Engineer: This site asks a binder to hydrogen-bond to an exposed strand edge while covering hydrophobic side chains bordered by acidic ones. The target is a PqqD family peptide modification chaperone from Cyanophyceae.

Its sequence: MSVLKAAPAITVDSTVVCIGNQVSSSLEDGAVLLDLDSGVYYGLNSIGFYIWTLMKSPIRIGHLLSCLLEDYEVDPQVCEQEVLDLARSLASEGLIQVVTEACP

The starting minibinder, of 85 residues: DLIKIKKFKMEADDDDDENPNLNIDDLIDFIMEYLKEKYGISEEDEEKIKKIIKKIFSQMYDQLRDKFGNIKKIQKFFLPIIEFI

Backbone model:
Amino acid sequence: MSVLKAAPAITVDSTVVCIGNQVSSSLEDGAVLLDLDSGVYYGLNSIGFYIWTLMKSPIRIGHLLSCLLEDYEVDPQVCEQEVLDLARSLASEGLIQVVTEACP
Amino acid sequence: DLIKIKKFKMEADDDDDENPNLNIDDLIDFIMEYLKEKYGISEEDEEKIKKIIKKIFSQMYDQLRDKFGNIKKIQKFFLPIIEFI
């Protein structure tokens, strides 16, 4: 495993952004995401893809949660847990990274 | 679950067969016939699924061709997507 195996914990205070080369297709009932580097592909439901599109620009997880709670009628505790789970999964797949200030 | 993500892997398959030269419409028909064989697809759902295939091809056909290379793999690419949706 690389040095990145000990990636920083993602919390509501973390800022994340998509990295790498992917193509996606938005569908009525979800989306497909293809990672061009690995050839692995993913299905996302509509909310999952909405989150992915927000991560195309650096975004704090807490701000992302606020966007979701405005647009969807969901339990905030469930929403937070599932967003964190998604972000951790995407980071483990190398699809997003945690952004730190002064990234030199 | 509120947020759903599923990772799909293309299985290492049999020999890579060369694809015939098919236009995209014929390829869509081949994919649709494969999906109908695997699932009971109503006539109503058939049009929805064809729109999904067309949408995905409009966004990534070249990439799919480059990554998977043959019609059997491309047919299998759509199977878990349709199942997931």
């Amino acid at each position: 495993m690389s040095v990145l195996k000990a990636a920083p914990a993602i919390t509501v205070d973390s800022t994340v952004v998509c990295i790498g080369n992917q193509v996606s297709s938005s569908l009525e009932d979800g989306a497909v995401l293809l990672d061009l580097d690995s050839g692995v592909y993913y299905g996302l439901n509509s909310i999952g893809f909405y989150i992915w599109t927000l991560m195309k620009s650096p975004i704090r997880i807490g701000h992302l949660l606020s966007c979701l709670l405005e647009d969807y009628e969901v339990d905030p505790q469930v929403c937070e847990q599932e967003v964190l789970d998604l972000a951790r999964s995407l980071a483990s797949e190398g699809l997003i990274q945690v952004v730190t200030e002064a990234c030199p | 679950d509120l947020i759903k993500i599923k990772k799909f892997k293309m299985e290492a398959d049999d020999d890579d067969d060369e694809n015939p030269n098919l236009n995209i419409d014929d390829l869509i028909d081949f994919i649709m016939e494969y999906l109908k064989e695997k699932y009971g697809i109503s006539e109503e759902d058939e049009e929805k699924i064809k729109k999904i295939i067309k949408k995905i091809f409009s966004q990534m056909y070249d990439q799919l061709r480059d990554k998977f290379g043959n019609i059997k793999k491309i047919q299998k690419f759509f199977l878990p997507i349709i199942e997931f949706i």

Analyst: All structures and binding outcomes here come from computation, and none is measured. Binder residues 4 to 8 pair with the target backbone at Y41, G43 and N45, while binder L2 and I3 reach toward the target's helices. The binder's own helices cover the sheet around target L27, L34 and Y41. Each mutant is made from the incumbent, the best design so far, and compared with it.

Engineer: What do L2→F, Q59→D and F84→T do?

Analyst: Predicted binding is improved, and this becomes the incumbent. In the N-terminal loop, F2 keeps target I47 and V74 and reaches Y72. Helical D59 adds a hydrogen bond to target S25, while T84 gives up target G43 and L44. The larger ring or the new bond may outweigh that loss, but neither is tested alone.

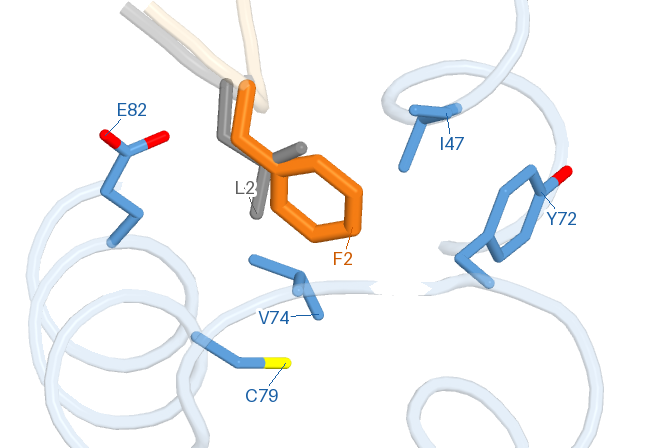
L2→F beside target I47, Y72 and V74, with the old side chain gray, the new one orange and target residues blue. Throughout, dashed lines are the polar contacts of just the one model drawn; the text counts only contacts that most of the models share.

Engineer: How about F2→Y, K6→E and L64→K?

Analyst: Predicted binding is much weaker, with no reliable placement of the binder. The replacements add a hydroxyl to the ring facing target I47, reverse a charge on the pairing strand, and put a charge near target L34. Any could contribute.

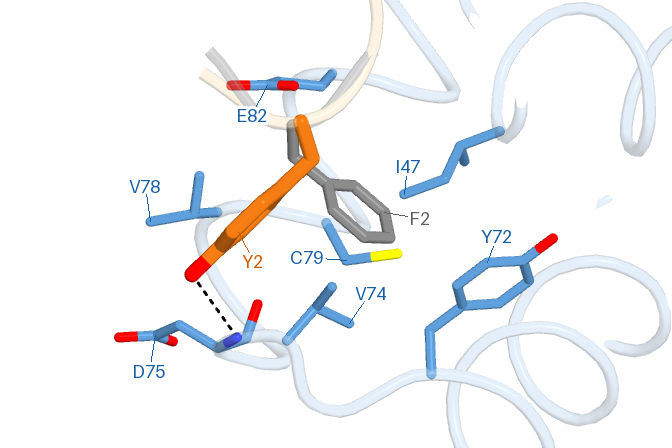
F2→Y with target I47, Y72, V74 and D75.

Engineer: And K4→E, M60→A and K67→F?

Analyst: The calculation strongly disfavors them and finds no convincing complex. Binder M60 lies across target V23, S24, S25 and L34, so alanine plausibly leaves a gap. Phenylalanine also cannot reproduce the hydrogen bonds from binder K67 to the backbone of target L36 and D37.

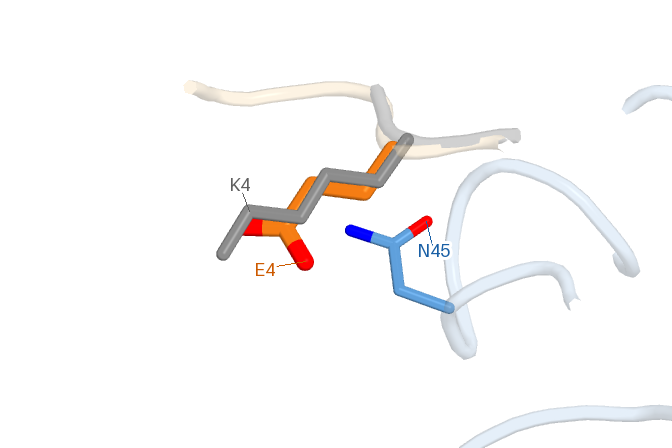
K4→E beside target N45.

Engineer: What follows from D59→S, L64→F and K67→Y?

Analyst: They are predicted to be very damaging. The bound arrangement is uncertain, but two new rings in the third helix might crowd target L34 and L36, and serine might lose the bond to target S25.

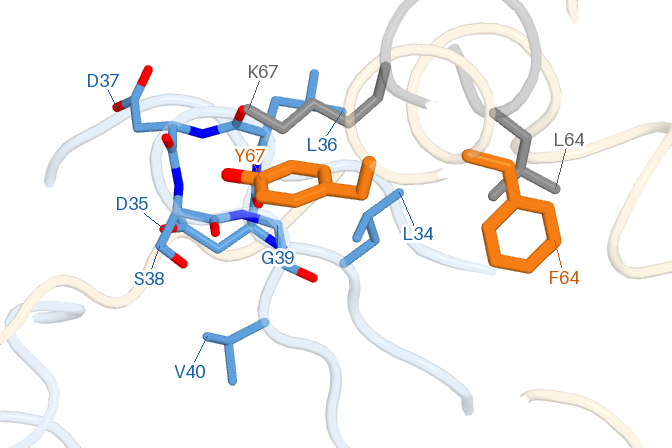
K67→Y and L64→F, laid onto the incumbent's pose near target L34, L36 and D37.

Engineer: What about F8→W, K55→E and D59→H?

Analyst: Predicted binding is reduced. Binder W8 keeps target Y41, Y42 and G43, and H59 still bonds to target S25. Position 55 trades a hydrogen bond to target S26 for one to S25. Such similar contacts leave the decline largely unexplained.

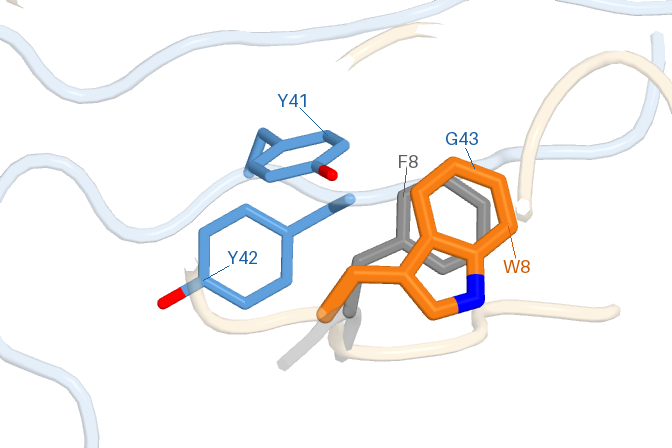
F8→W with target Y41, Y42 and G43.

Engineer: How do D1→S, K67→I and I85→L fare?

Analyst: Predicted binding is stronger, and all three carry forward. Serine removes a negative charge close to target E82. Binder I67 exchanges hydrogen bonds for nonpolar contact with target L34 and L36, while terminal L85 makes no lasting contact. Less repulsion and a better match to those leucines are both plausible reasons.

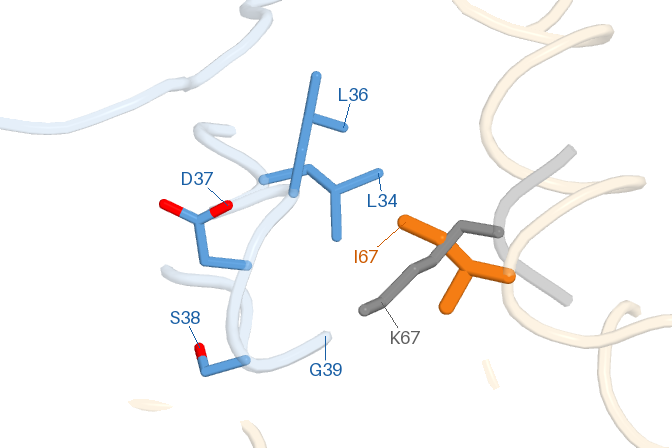
K67→I near target L34 and L36.

Engineer: What happens with K4→L, K7→N and I52→D?

Analyst: They are predicted to impair binding severely, and no dependable pose emerges. In the incumbent, K7 lies along target V40 and Y42 and forms a salt bridge with E93, which neutral asparagine cannot do. Aspartate at 52 would also bring a charge against target L27.

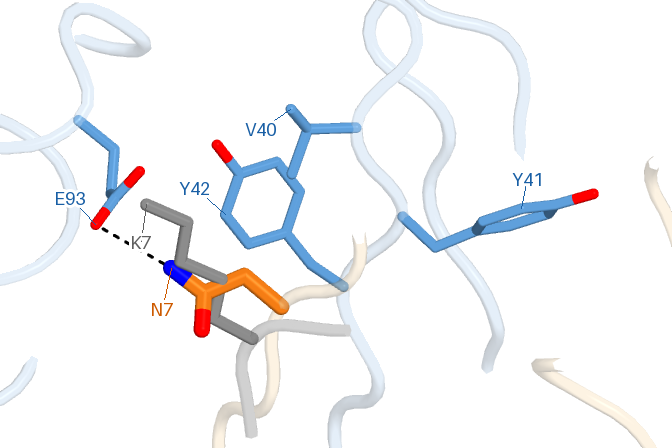
K7→N with target V40, Y42 and E93.

Engineer: Suppose F2→Y comes with K48→E and I81→L?

Analyst: Predicted binding is greatly reduced. Binder Y2 leaves target I47, Y72 and C79 and bonds to the backbone of D75, suggesting that its hydroxyl draws the ring away from the hydrophobic patch. Binder E48 also loses a salt bridge to target D29, and L81 loses target V32 and Y41.

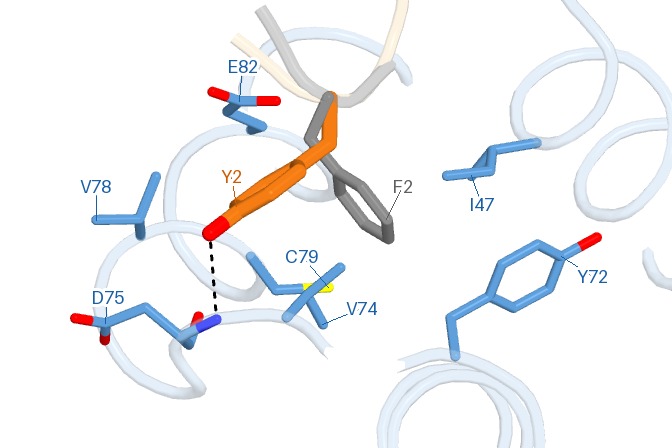
F2→Y among target I47, Y72, D75 and V78.

Engineer: What of K4→E, K48→R and K51→R?

Analyst: This mutant is favored by the calculation and becomes the incumbent. In the second helix, R48 loses the bridge to target D29, but R51 gains one to target E28. Binder E4 keeps its backbone bonds to target N45. Its acceptance here suggests that M60→A or K67→F accounts for the earlier loss with K4→E.

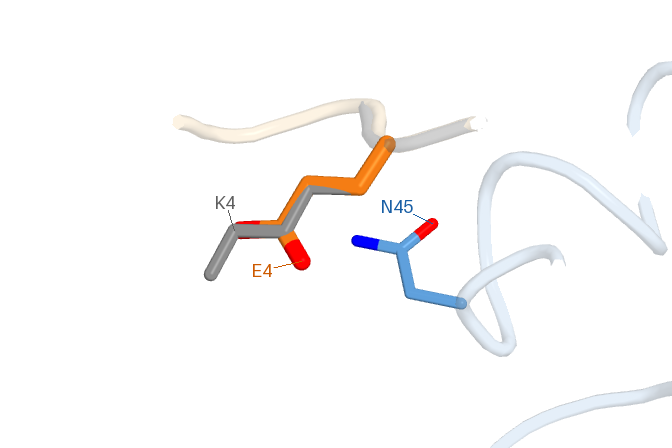
K4→E next to target N45.

Engineer: And I5→R, F8→L and Q63→M?

Analyst: Predicted binding is far weaker. On the strand, R5 loses isoleucine's contacts with target Y42, L44 and L86, a hydrophobic surface that probably suits a charge poorly. Binder L8 only grazes target Y41 and no longer pairs with its backbone. Binder M63 retains target V23 and L36, which points toward the other two replacements.

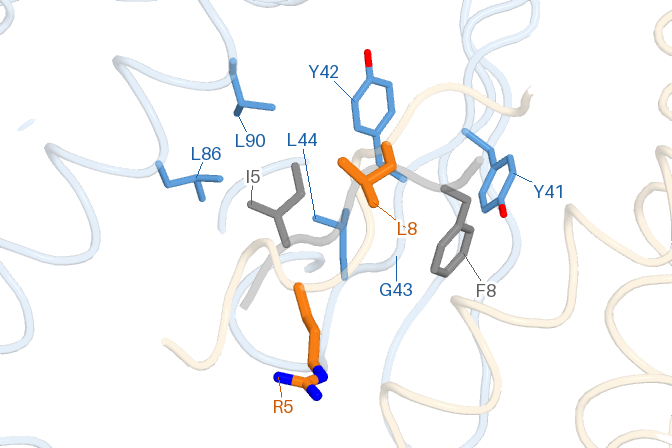
I5→R and F8→L with target Y41, Y42, L44 and L86.

Engineer: Where do E4→N, K6→Q and Y34→F lead?

Analyst: Predicted binding is essentially unchanged, so the incumbent stays. Positions 4 and 6 bond to target N45 and G43 through their backbones, which likely explains their tolerance. Position 34, in the binder's first helix, has no steady contact with either ring.

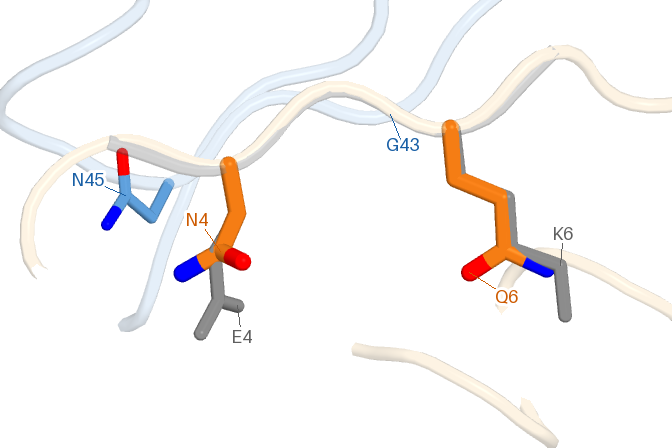
E4→N and K6→Q beside target G43 and N45.

Engineer: What do I3→A, D59→G and F77→Y give?

Analyst: They are predicted to be highly damaging, leaving the binder's position unresolved. Binder I3 nestles among target I51, E82, V83 and L86, a space alanine would probably underfill. Glycine removes the side chain at target S25 and may loosen the helix, while the effect of a new hydroxyl near target Y41 is unclear.

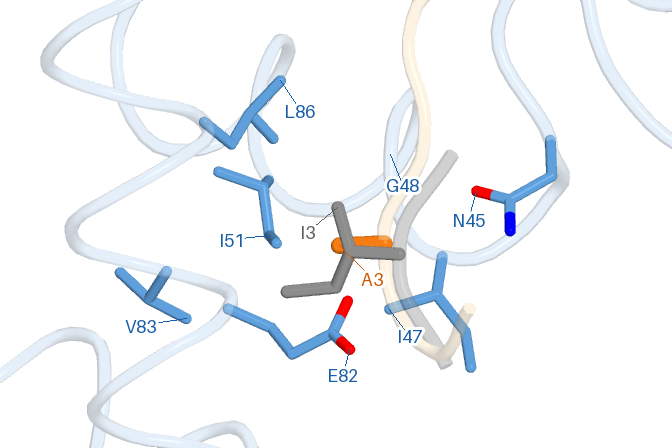
I3→A among target I51, E82, V83 and L86.

Engineer: How about S1→Y, M10→I and I56→K?

Analyst: Predicted binding is sharply reduced, without a trustworthy complex. Helical I56 rests against target L27, so lysine may force a charge into a nonpolar contact. The two loop positions only brush the target in the incumbent, though they cannot be excluded.

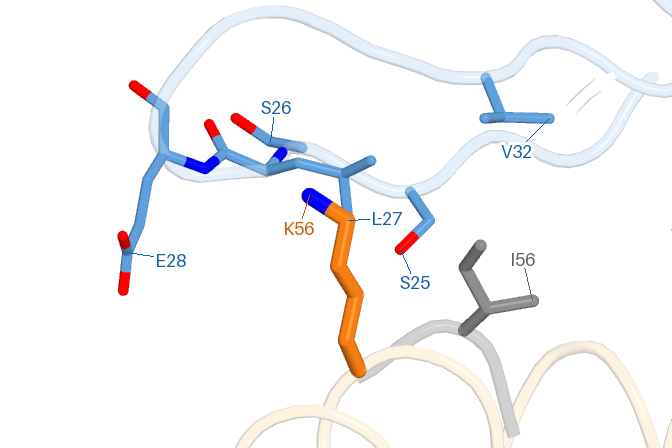
I56→K, laid onto the incumbent's pose near target S25, L27 and V32.

Engineer: What if F2→Y and I81→L accompany F8→V?

Analyst: The combination is strongly disfavored by the calculation. Binder Y2 again shifts from target I47 toward D75. Binder V8 keeps its backbone bond but loses target Y42 and G43, and P80 loses target Y41. Here L81 keeps its contacts, making positions 2 and 8 the likelier causes.

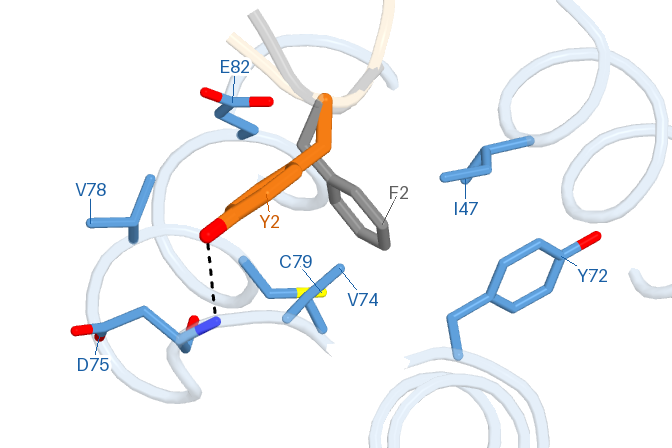
F2→Y with target I47, V74, D75 and V78.

Engineer: And F2→L, I5→M and K6→Q?

Analyst: These are predicted to be tolerated, with little change, and the incumbent remains. Binder L2 holds target I47, V74 and C79 but not Y72. Binder M5 keeps isoleucine's partners and extends to target S89 and L90, while Q6 preserves the pairing. Positions 2 and 5 seem to accept more than one hydrophobic shape, although opposing effects could cancel.

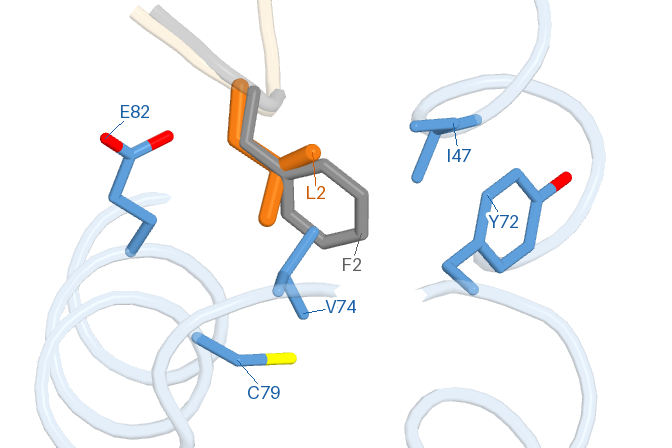
F2→L beside target I47, Y72, V74 and C79.

Engineer: What comes of E4→G, I5→L and I81→L?

Analyst: They are predicted to impair binding. Binder G4 keeps its backbone bonds but no longer packs against target N45, and may make the loop too flexible. Binder L5 retains its hydrophobic contacts and adds target L90, whereas L81 loses target Y41. No single cause is isolated.

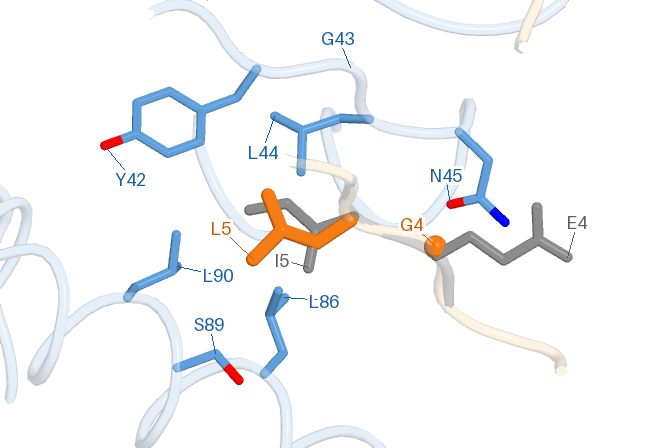
I5→L and E4→G with target Y42, L44, N45 and L86.

Engineer: Which design is best overall?

Analyst: It is the incumbent carrying D1→S, L2→F, K4→E, K48→R, K51→R, Q59→D, K67→I, F84→T and I85→L. Its interface is confidently modelled, and predicted binding is much stronger than at the start.

Its sequence: SFIEIKKFKMEADDDDDENPNLNIDDLIDFIMEYLKEKYGISEEDEERIKRIIKKIFSDMYDQLRDIFGNIKKIQKFFLPIIETL

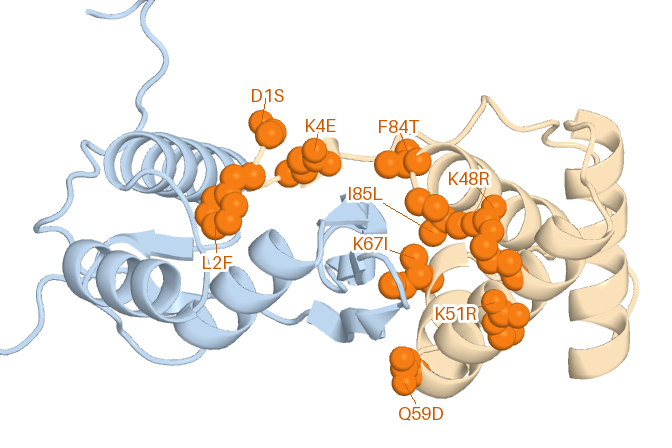
The final complex, with the target pale blue, the binder pale orange and side chains that differ from the start as orange spheres.

Engineer: What does this target want from a binder?

Analyst: The predictions favor a strand paired with target Y41, G43 and N45 and anchored by hydrophobic binder residues: phenylalanine or leucine at 2, isoleucine at 3, isoleucine or methionine at 5, and phenylalanine at 8. Positions 4 and 6 accept several polar side chains. Over the sheet, they favor nonpolar residues at binder 52, 56, 60, 67 and 81. Around the rim, the favored design pairs binder K7 with target E93, R51 with target E28 and D59 with target S25, and keeps position 1 neutral.

Disfavored mutants carry tyrosine at 2, charges at 5, 52 or 56, smaller side chains at 3, 8 or 60, or leucine at 81. Because the replacements come in groups, each of these cautions remains an inference.